This site on a DUF2383 domain-containing protein from unclassified Eubacteriales poses a mixed chemical problem. Its helices set exposed hydrophobic side chains among acids, lysines and amides, while an adjoining loop presents tyrosines and free backbone groups. A binder has to cover the nonpolar patches without leaving the polar groups around them buried and unpaired. All structures and binding effects described here are predicted by computation, and none has been measured in a laboratory.

Target sequence: MVKKMIEMDENKNMYETLKFLLEDLTKQSNDIKNAYKHMYDNCKEYDKEIFQRMYTNGVKHYKMLKELLNTLYKMDYNDENETIKSYKKYDAEKCIMDTYDILDDYTKLYTNIEGKDIYKDMIFEIIQDLQKNISMLNLVYMGEE

Starting antibody Fv: VH: EVQLLESGGGLVQPGGSLRLSCAASGFLFEYFNMSWVRQAPGKGLEWVSAIDSYGGNTYYADSVKGRFTISRDNSKNTLYLQMNSLRAEDTAVYYCAKVRTGFDYWGQGTLVTVSS VL: DIQMTQSPSSLSASVGDRVTITCRASQSFNSVVNWYQQKPGKAPKLLIYANRLLRSGVPSRFSGSGSGTDFTLTISSLQPEDFATYYCQQFNNSSPTTFGQGTKVEIK

Backbone model:
């Protein structure tokens, strides 16, 4: 009895941790997707393909996370009230740092999912896409010199 | 690098008013919720107010509700706290904080002293 | 409406000691607990968020855990730079938040 009660409390603690992290990542994935769109709209012609790919993948990642929130926590992420954001003085360096920050949070999600969960494979794919984004952003950054 | 710089503190008589400002740099200010937290001398942290970037929702601790007003100007990257009807118990260092996973970055604080 | 009560209010410890600080919520809630470190004359620093996740750059000797309405911060082997005051916080990004009253960790 006591052991079951302790296990229930530990599961609730992890449940709330994962829920919080997934909610935060869903918001961050929408924000970074929109940052990549801004970079596409304002970059040099020869960088357009890079940002188009990043934006396309960002749309996919955002959709995947919204579906995970609904599937795992029966939550509908509502972006209807989100304000249109300004990207004043936003360059490749800031975009690299923002991409690193979200990558770190996906890594925390990945490492905190226990057992064999099909969603680990989905998160790993996103992690790989973001690592590629950082590599491509470094190419853009070097070209801005 | 994220920087938050509070200003506007000082000495004020009970019943008076002050307006605090927090200048933000190093991040996309309008993407983040912002908060004010205060700490009376020798005491613990007390949350005061928060404002989000979505829908313009504001929140206040009961101790300041109706007397304090939080606002932000995203074009100036600045957070504000209008403090009216000040009382001796409002004496504290006031911090502004960038909010995401918690209060992730804090300013250095500005001292407000309410005394006769 | 949720009050966070820390215990102890202060403690003395030696370098190398294991330190445990407890934070108790007045009722069950559907948010998370964060932990902050504050040194005299400085702003607080976020150490742990979402009950147990270490912020980047925080040493692994810090850990967070919880059971029911009781949450703990543990320092596995206290270092000289860890003498500070620690605060827990009930946190939700979209609603009011509350801090515990603090726990001062002093050198013995």
């Amino acid at each position: 009895m006591v052991k079951k009660m302790i296990e229930m409390d530990e599961n609730k603690n992890m449940y709330e941790t994962l829920k919080f992290l997934l909610e935060d990542l869903t918001k961050q994935s929408n924000d970074i997707k929109n940052a990549y769109k801004h970079m596409y709209d304002n970059c040099k012609e020869y960088d357009k393909e890079i940002f188009q790919r990043m934006y396309t993948n960002g749309v996919k990642h955002y959709k995947m996370l919204k579906e995970l929130l609904n599937t795992l926590y029966k939550m509908d992420y509502n972006d209807e009230n989100e304000t249109i954001k300004s990207y004043k003085k936003y360059d490749a360096e800031k975009c690299i740092m923002d991409t690193y920050d979200i990558l770190d949070d996906y890594t925390k999600l990945y490492t905190n999912i226990e057992g064999k969960d099909i969603y680990k494979d989905m998160i790993f794919e996103i992690i790989q896409d973001l690592q590629k984004n950082i590599s491509m952003l470094n190419l853009v950054y070097m070209g801005e010199e | 690098e994220v920087q938050l710089l509070e200003s506007g503190g000082g000495l004020v008589q009970p019943g008076g008013s002050l307006r605090l400002s927090c200048a933000a740099s190093g991040f996309l200010f309008e993407y983040f919720n912002m908060s004010w937290v205060r700490q009376a001398p020798g005491k613990g942290l007390e949350w005061v107010s928060a404002i989000d970037s979505y829908g313009g929702n504001t929140y206040y601790a009961d101790s300041v509700k109706g007397r304090f007003t939080i606002s932000r100007d995203n074009s100036k990257n600045t957070l504000y706290l209008q403090m009216n009807s000040l009382r001796a118990e409002d004496t504290a260092v006031y911090y502004c904080a960038k909010v995401r996973t918690g209060f992730d970055y804090w300013g250095q604080g500005t001292l407000v002293t309410v005394s006769s | 409406d949720i009050q966070m009560t820390q215990s102890p209010s202060s403690l003395s410890a030696s370098v190398g000691d294991r330190v445990t600080i407890t934070c108790r919520a007045s009722q069950s809630f559907n948010s998370v607990v964060n932990w902050y470190q504050q040194k005299p004359g400085k702003a607080p620093k976020l150490l742990i968020y979402a009950n147990r996740l270490l912020r980047s750059g925080v040493p692994s000797r810090f850990s967070g855990s919880g059971s029911g309405t009781d949450f703990t911060l543990t320092i596995s082997s206290l270092q000289p730079e860890d003498f500070a005051t620690y605060y827990c916080q009930q946190f939700n990004n979209s609603s009011p938040t509350t801090f515990g009253q603090g726990t001062k960790v002093e050198i013995k």

Residues are numbered sequentially along each chain, not by an antibody scheme. In the starting model, CDR-H1 lies against the target loop around Tyr87, and heavy-chain Arg100 forms salt bridges with target Asp24 and Asp105. The light chain covers the helical surface from target Lys12 to Leu21 and also reaches Lys108. This design is the first lead, and each trial mutates the current lead and is compared with it.

Trial 1, heavy-chain L28T in CDR-H1, scores below the starting design. Leu28 packs against target Tyr87 and Tyr90, whereas the shorter, more polar threonine only grazes Lys94. Heavy-chain Glu30 also stops packing against target Ser86. The likely cost, in this pose, is hydrophobic cover lost with nothing to replace it, and Leu28 stays.

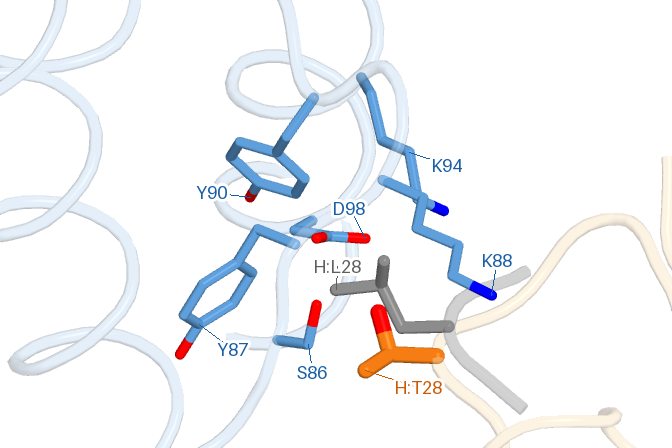
Heavy-chain L28T near target Tyr87, Tyr90 and Lys94, with the old side chain in gray, the new one in orange and target residues in blue. Throughout, dashed lines are the polar contacts of just the one model drawn; some don't hold up in repeat predictions, and the text doesn't count them.

Trial 2 combines heavy-chain Y54K with light-chain A50G/N93L and is computed to be favorable. In CDR-H2, Tyr54 only brushes target Asn81 and Thr83, while Lys54 lies against Glu82, a suitable neighbor for a positive charge. In CDR-L3, Asn93 has no steady contact, but Leu93 packs on target Phe20, Glu23 and Asp24, adding nonpolar surface beside the exposed ring. Gly50 in CDR-L2 gives up the alanine's contact with target Phe20 and keeps the backbone hydrogen bond to Thr17. The individual contributions cannot be separated, and all three mutations enter the current lead.

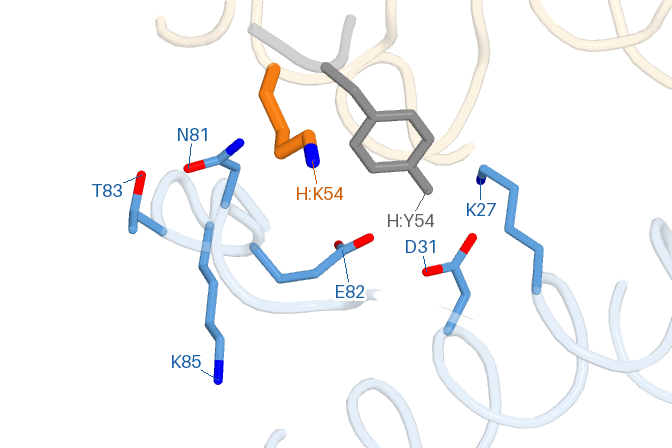
Heavy-chain Y54K with target Asn81, Glu82 and Thr83.

Trial 3 makes light-chain V32L in CDR-L1, and the variant scores far below the current lead. Val32 packs on target Phe20, but with leucine the complex cannot be modelled reliably. Both residues are hydrophobic, so shape is the probable issue: the longer side chain may not fit against the ring. Valine is retained.

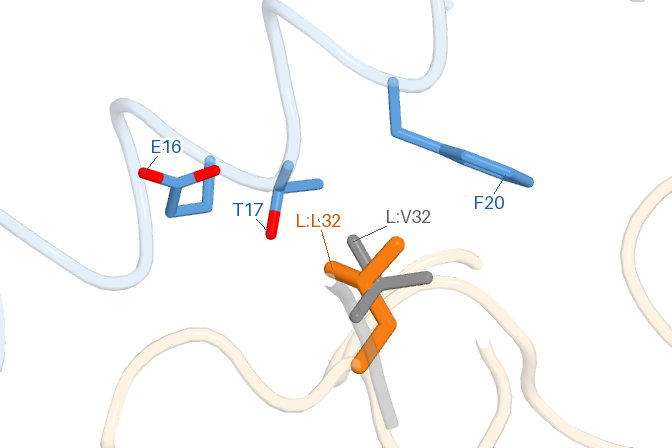
Light-chain V32L beside target Glu16, Thr17 and Phe20.

In trial 4, heavy-chain F32S is computed to be strongly unfavorable and is discarded. Phe32 has only a marginal contact with target Gln28, and serine has no steady one. The larger losses occur elsewhere, as heavy-chain Tyr31 loses its packing and hydrogen bond with target Tyr87 and heavy-chain Thr101 leaves Asp24. This suggests that the ring supports the shape of CDR-H1 and so holds neighboring residues in place.

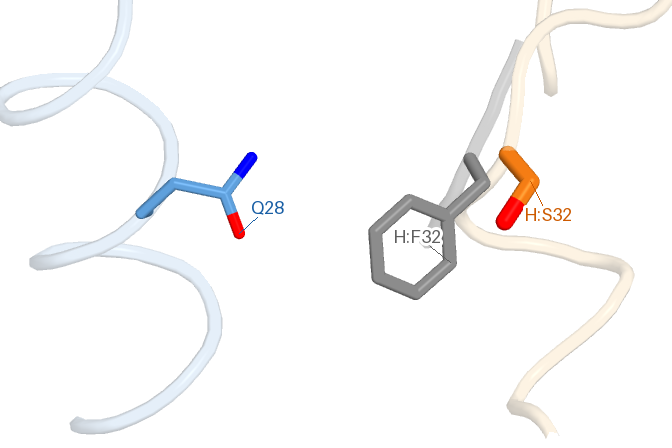
Heavy-chain F32S and target Gln28.

Trial 5, light-chain L53I/F91H/L93G, scores far below the current lead and is not kept. Leu53 in CDR-L2 normally rests on target Thr17, Leu21 and Lys108, while Phe91 and Leu93 in CDR-L3 both cover Phe20. The variant has no dependable pose. A more polar ring at 91 and no side chain at 93 plausibly strip the cover from Phe20, although the altered branching at 53 could also contribute.

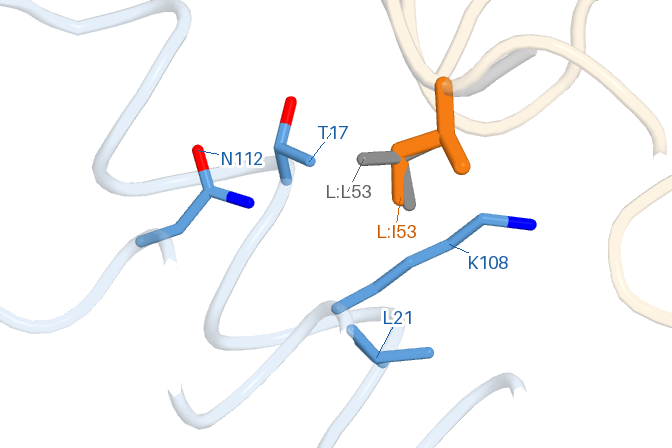
Light-chain L53I, overlaid on the earlier design's pose, with target Thr17, Leu21 and Lys108.

Trial 6 joins heavy-chain L28T/Y31F to light-chain N51Y, and the result scores above the current lead. The pose shifts, and Thr28, in place of the leucine's packing on target Tyr87 and Tyr90, hydrogen-bonds to Asp98. Phe31 lacks the hydroxyl that bonded to target Tyr87, but it retains the packing on Asp31 and Tyr87 and the backbone bond to Lys27, and it adds contact with Asp98. In CDR-L2, Tyr51 packs on target Asn13, which the asparagine by now only skims. Heavy-chain Ser53 gains a hydrogen bond to target Lys27 and heavy-chain Lys54 a salt bridge to Asp31, while some CDR-H3 packing is lost.

All three mutations are carried forward. L28T was unfavorable alone, so either the new pose suits threonine or the other mutations outweigh its cost.

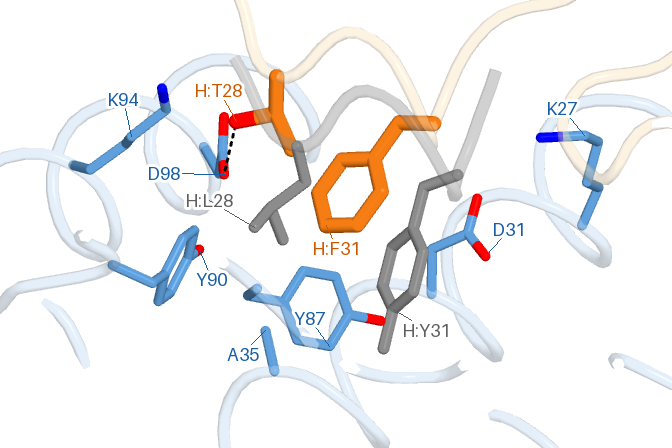
Heavy-chain L28T/Y31F among target Lys27, Asp31, Tyr87, Tyr90 and Asp98.

Trial 7, heavy-chain G55N in CDR-H2, is computed to be favorable and becomes the current lead. Glycine has no steady contact, and asparagine only skirts target Asn81, Glu82 and Thr83. Nearby, heavy-chain Glu30 gains hydrogen bonds to the backbone of target Ser86 and Tyr87, and the heavy-chain Ser53 backbone bonds to Lys85, although the salt bridge from Lys54 to target Asp31 disappears. The benefit is probably indirect, arising from better seating against the target loop.

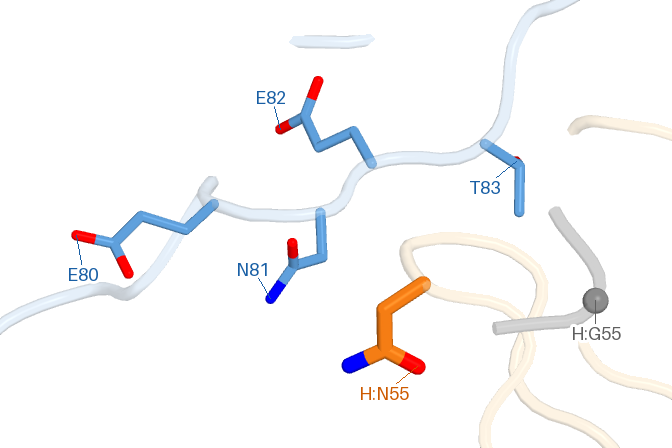
Heavy-chain G55N near target Asn81, Glu82 and Thr83, with the old binder overlaid on the new pose.

Trial 8 pairs heavy-chain E30Q/G56Y with light-chain S56N and scores about level with the current lead. Gln30 keeps the packing on target Lys85 and the bond to the Ser86 backbone, but loses the bond to Tyr87. Tyr56 packs on target Thr83, which glycine hardly reaches, and light-chain Asn56 makes glancing contact with Asp104 and Lys108 where serine had no steady partner. Small gains and losses may cancel, and none of the mutations is adopted.

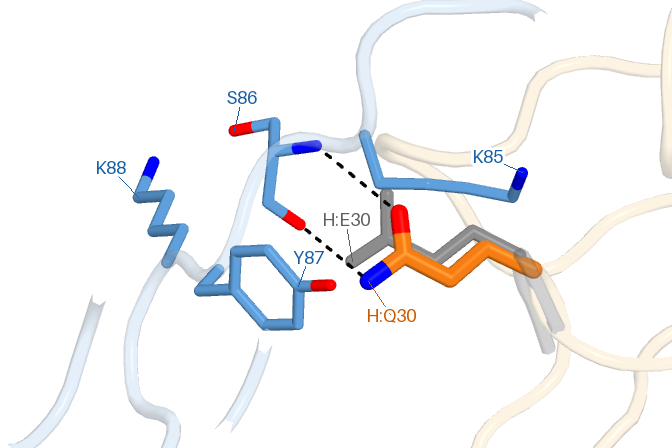
Heavy-chain E30Q alongside target Lys85, Ser86 and Tyr87.

For trial 9, light-chain S31G/G50N/F91L, the computed effect is strongly unfavorable, and the lead stands. Position 31 merely trades a faint contact with target Glu16 for one with Phe20. Asn50 packs on target Thr17 and Leu21 but loses the backbone bond to Thr17, and Leu91 scarcely reaches the Phe20 ring that Phe91 covered. Light-chain Tyr51, Leu53 and Leu54 lose contacts with target Met14, Thr17 and Lys108, respectively. Added bulk at 50 may displace CDR-L2, though the weaker packing at 91 is also a candidate cause.

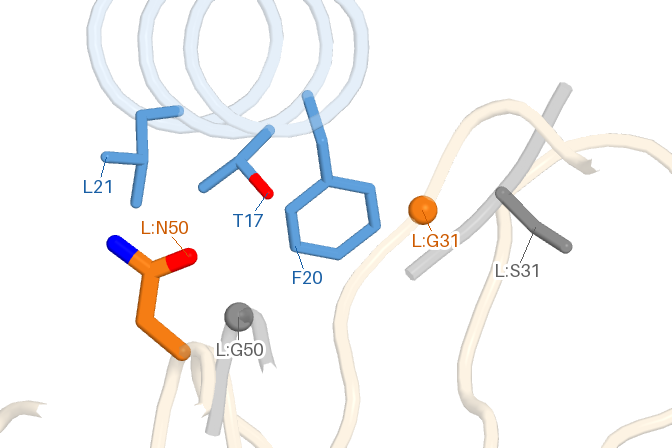
Light-chain S31G/G50N with target Thr17, Phe20 and Leu21.

Trial 10, heavy-chain N55K with light-chain Y51Q/L53D, also scores far below the current lead and is set aside. No reliable pose is obtained. The mutations remove the ring that packs on target Asn13 and Met14, put a carboxylate where leucine meets Thr17, and add a charge at the lightly contacting heavy-chain position 55. Burying the aspartate is a plausible penalty, but this trial does not isolate it.

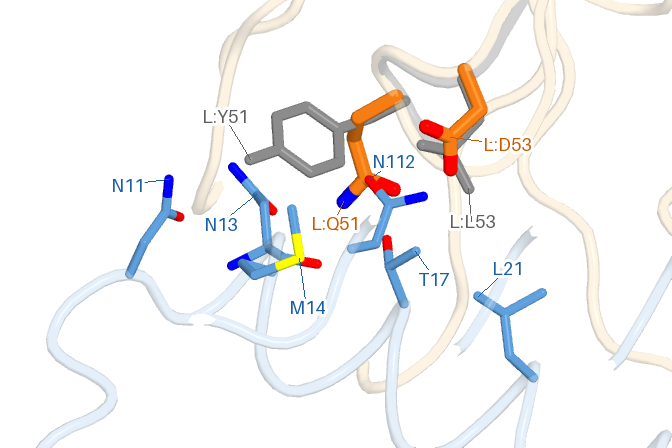
Light-chain Y51Q/L53D, overlaid on the earlier design's pose, with target Asn13, Met14, Thr17 and Leu21.

Trial 11 introduces light-chain G50K alone, which is computed to be highly unfavorable. The glycine backbone approaches closely enough to hydrogen-bond to target Thr17, and the lysine variant yields no credible complex. There appears to be no room for a long, charged side chain beside target Phe20 and Leu21, so glycine remains.

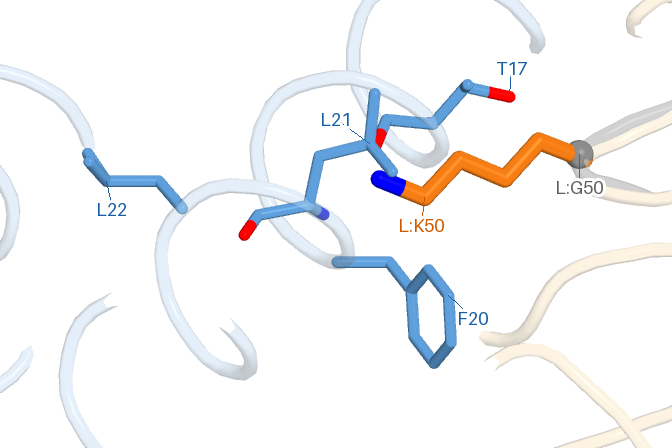
Light-chain G50K, overlaid on the earlier design's pose, near target Thr17, Phe20 and Leu21.

Trial 12, light-chain G50A/R52F/S95G, is computed to be roughly neutral and is not carried forward. Ala50 preserves the backbone bond to target Thr17 and packs on Thr17 and Phe20, indicating that a methyl group fits. Phe52 extends the arginine's contact with target Met14 to Asn13 and Thr17, but light-chain Tyr51 loses Met14, so the packing may largely be redistributed. Neither residue at 95 has a steady target contact.

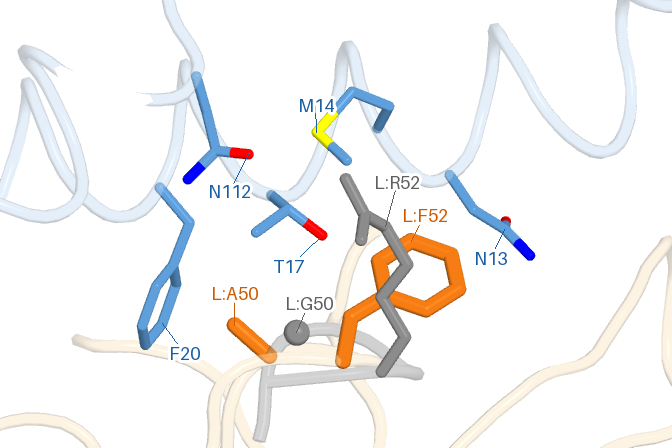
Light-chain G50A/R52F against target Asn13, Met14, Thr17 and Phe20.

In trial 13, heavy-chain F32Y with light-chain S31M/G50A scores about the same as the current lead, which is retained. Tyr32 just reaches target Asp101, where phenylalanine now has no steady contact, and its tolerance fits a supporting role for the ring. Met31 remains as peripheral to target Glu16 as serine was. Ala50 again keeps the backbone bond and packs on target Thr17, while light-chain Leu53 loses its own contact there.

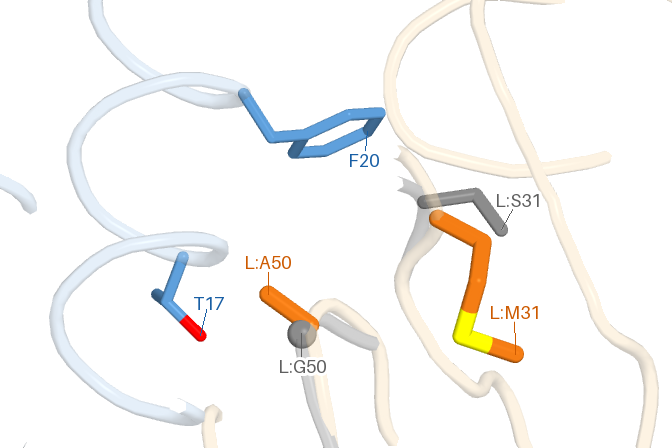
Light-chain S31M/G50A with target Thr17 and Phe20.

Trial 14 combines heavy-chain S53N with light-chain G50A/S56T and scores below the current lead, so it is dropped. Like serine, Asn53 bonds to target Lys27 and Thr83, and it adds Asp31, but it loses the backbone bond to Lys85. Heavy-chain Phe31 also loses its bond to target Lys27. Ala50 packs on target Thr17, this time without the backbone bond, and Thr56 only grazes Lys108. Since alanine was tolerated in other combinations, the larger residue at heavy-chain 53 is a reasonable but unproven suspect.

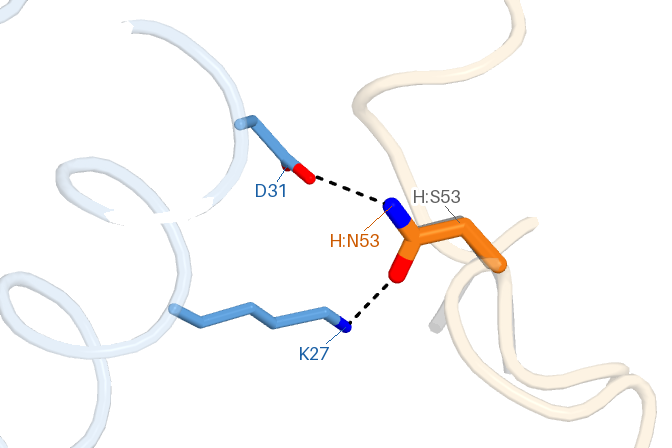
Heavy-chain S53N with target Lys27 and Asp31.

The best design overall is the lead from trial 7, which carries heavy-chain L28T/Y31F/Y54K/G55N and light-chain A50G/N51Y/N93L. It scores far above the starting design, and its interface is predicted with confidence.

Final sequence: VH: EVQLLESGGGLVQPGGSLRLSCAASGFTFEFFNMSWVRQAPGKGLEWVSAIDSKNGNTYYADSVKGRFTISRDNSKNTLYLQMNSLRAEDTAVYYCAKVRTGFDYWGQGTLVTVSS VL: DIQMTQSPSSLSASVGDRVTITCRASQSFNSVVNWYQQKPGKAPKLLIYGYRLLRSGVPSRFSGSGSGTDFTLTISSLQPEDFATYYCQQFNLSSPTTFGQGTKVEIK

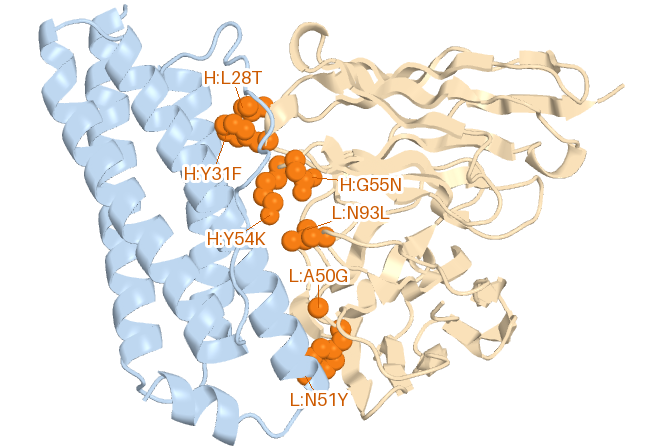
The whole final complex, with the target in pale blue, the binder in pale orange and side chains that differ from the start as orange spheres.

For this target, the predictions favor closely fitted nonpolar cover around Phe20, supplied by light-chain Val32, Phe91 and Leu93. Along target Asn13, Met14 and Thr17, they favor glycine or alanine at light-chain 50, flanked in the best design by aromatic Tyr51 and aliphatic Leu53. On the heavy chain, the preferred arrangement places Phe31 against target Tyr87, with an aromatic residue at 32 apparently supporting it. Thr28 and Arg100 pair with target Asp98 and Asp105, while Glu30, a small Ser53 and Lys54 hydrogen-bond along the target loop, with Asn55 beside them.

The clearest changes to avoid are leucine at light-chain 32, lysine at light-chain 50 and serine at heavy-chain 32. Combinations that thin the cover on target Phe20 or put a charge at light-chain 53 are also disfavored, though their individual mutations remain untested. Extra contacts at the rim bring no computed gain here, and the models favor designs that preserve the close helical packing and the backbone hydrogen bonds.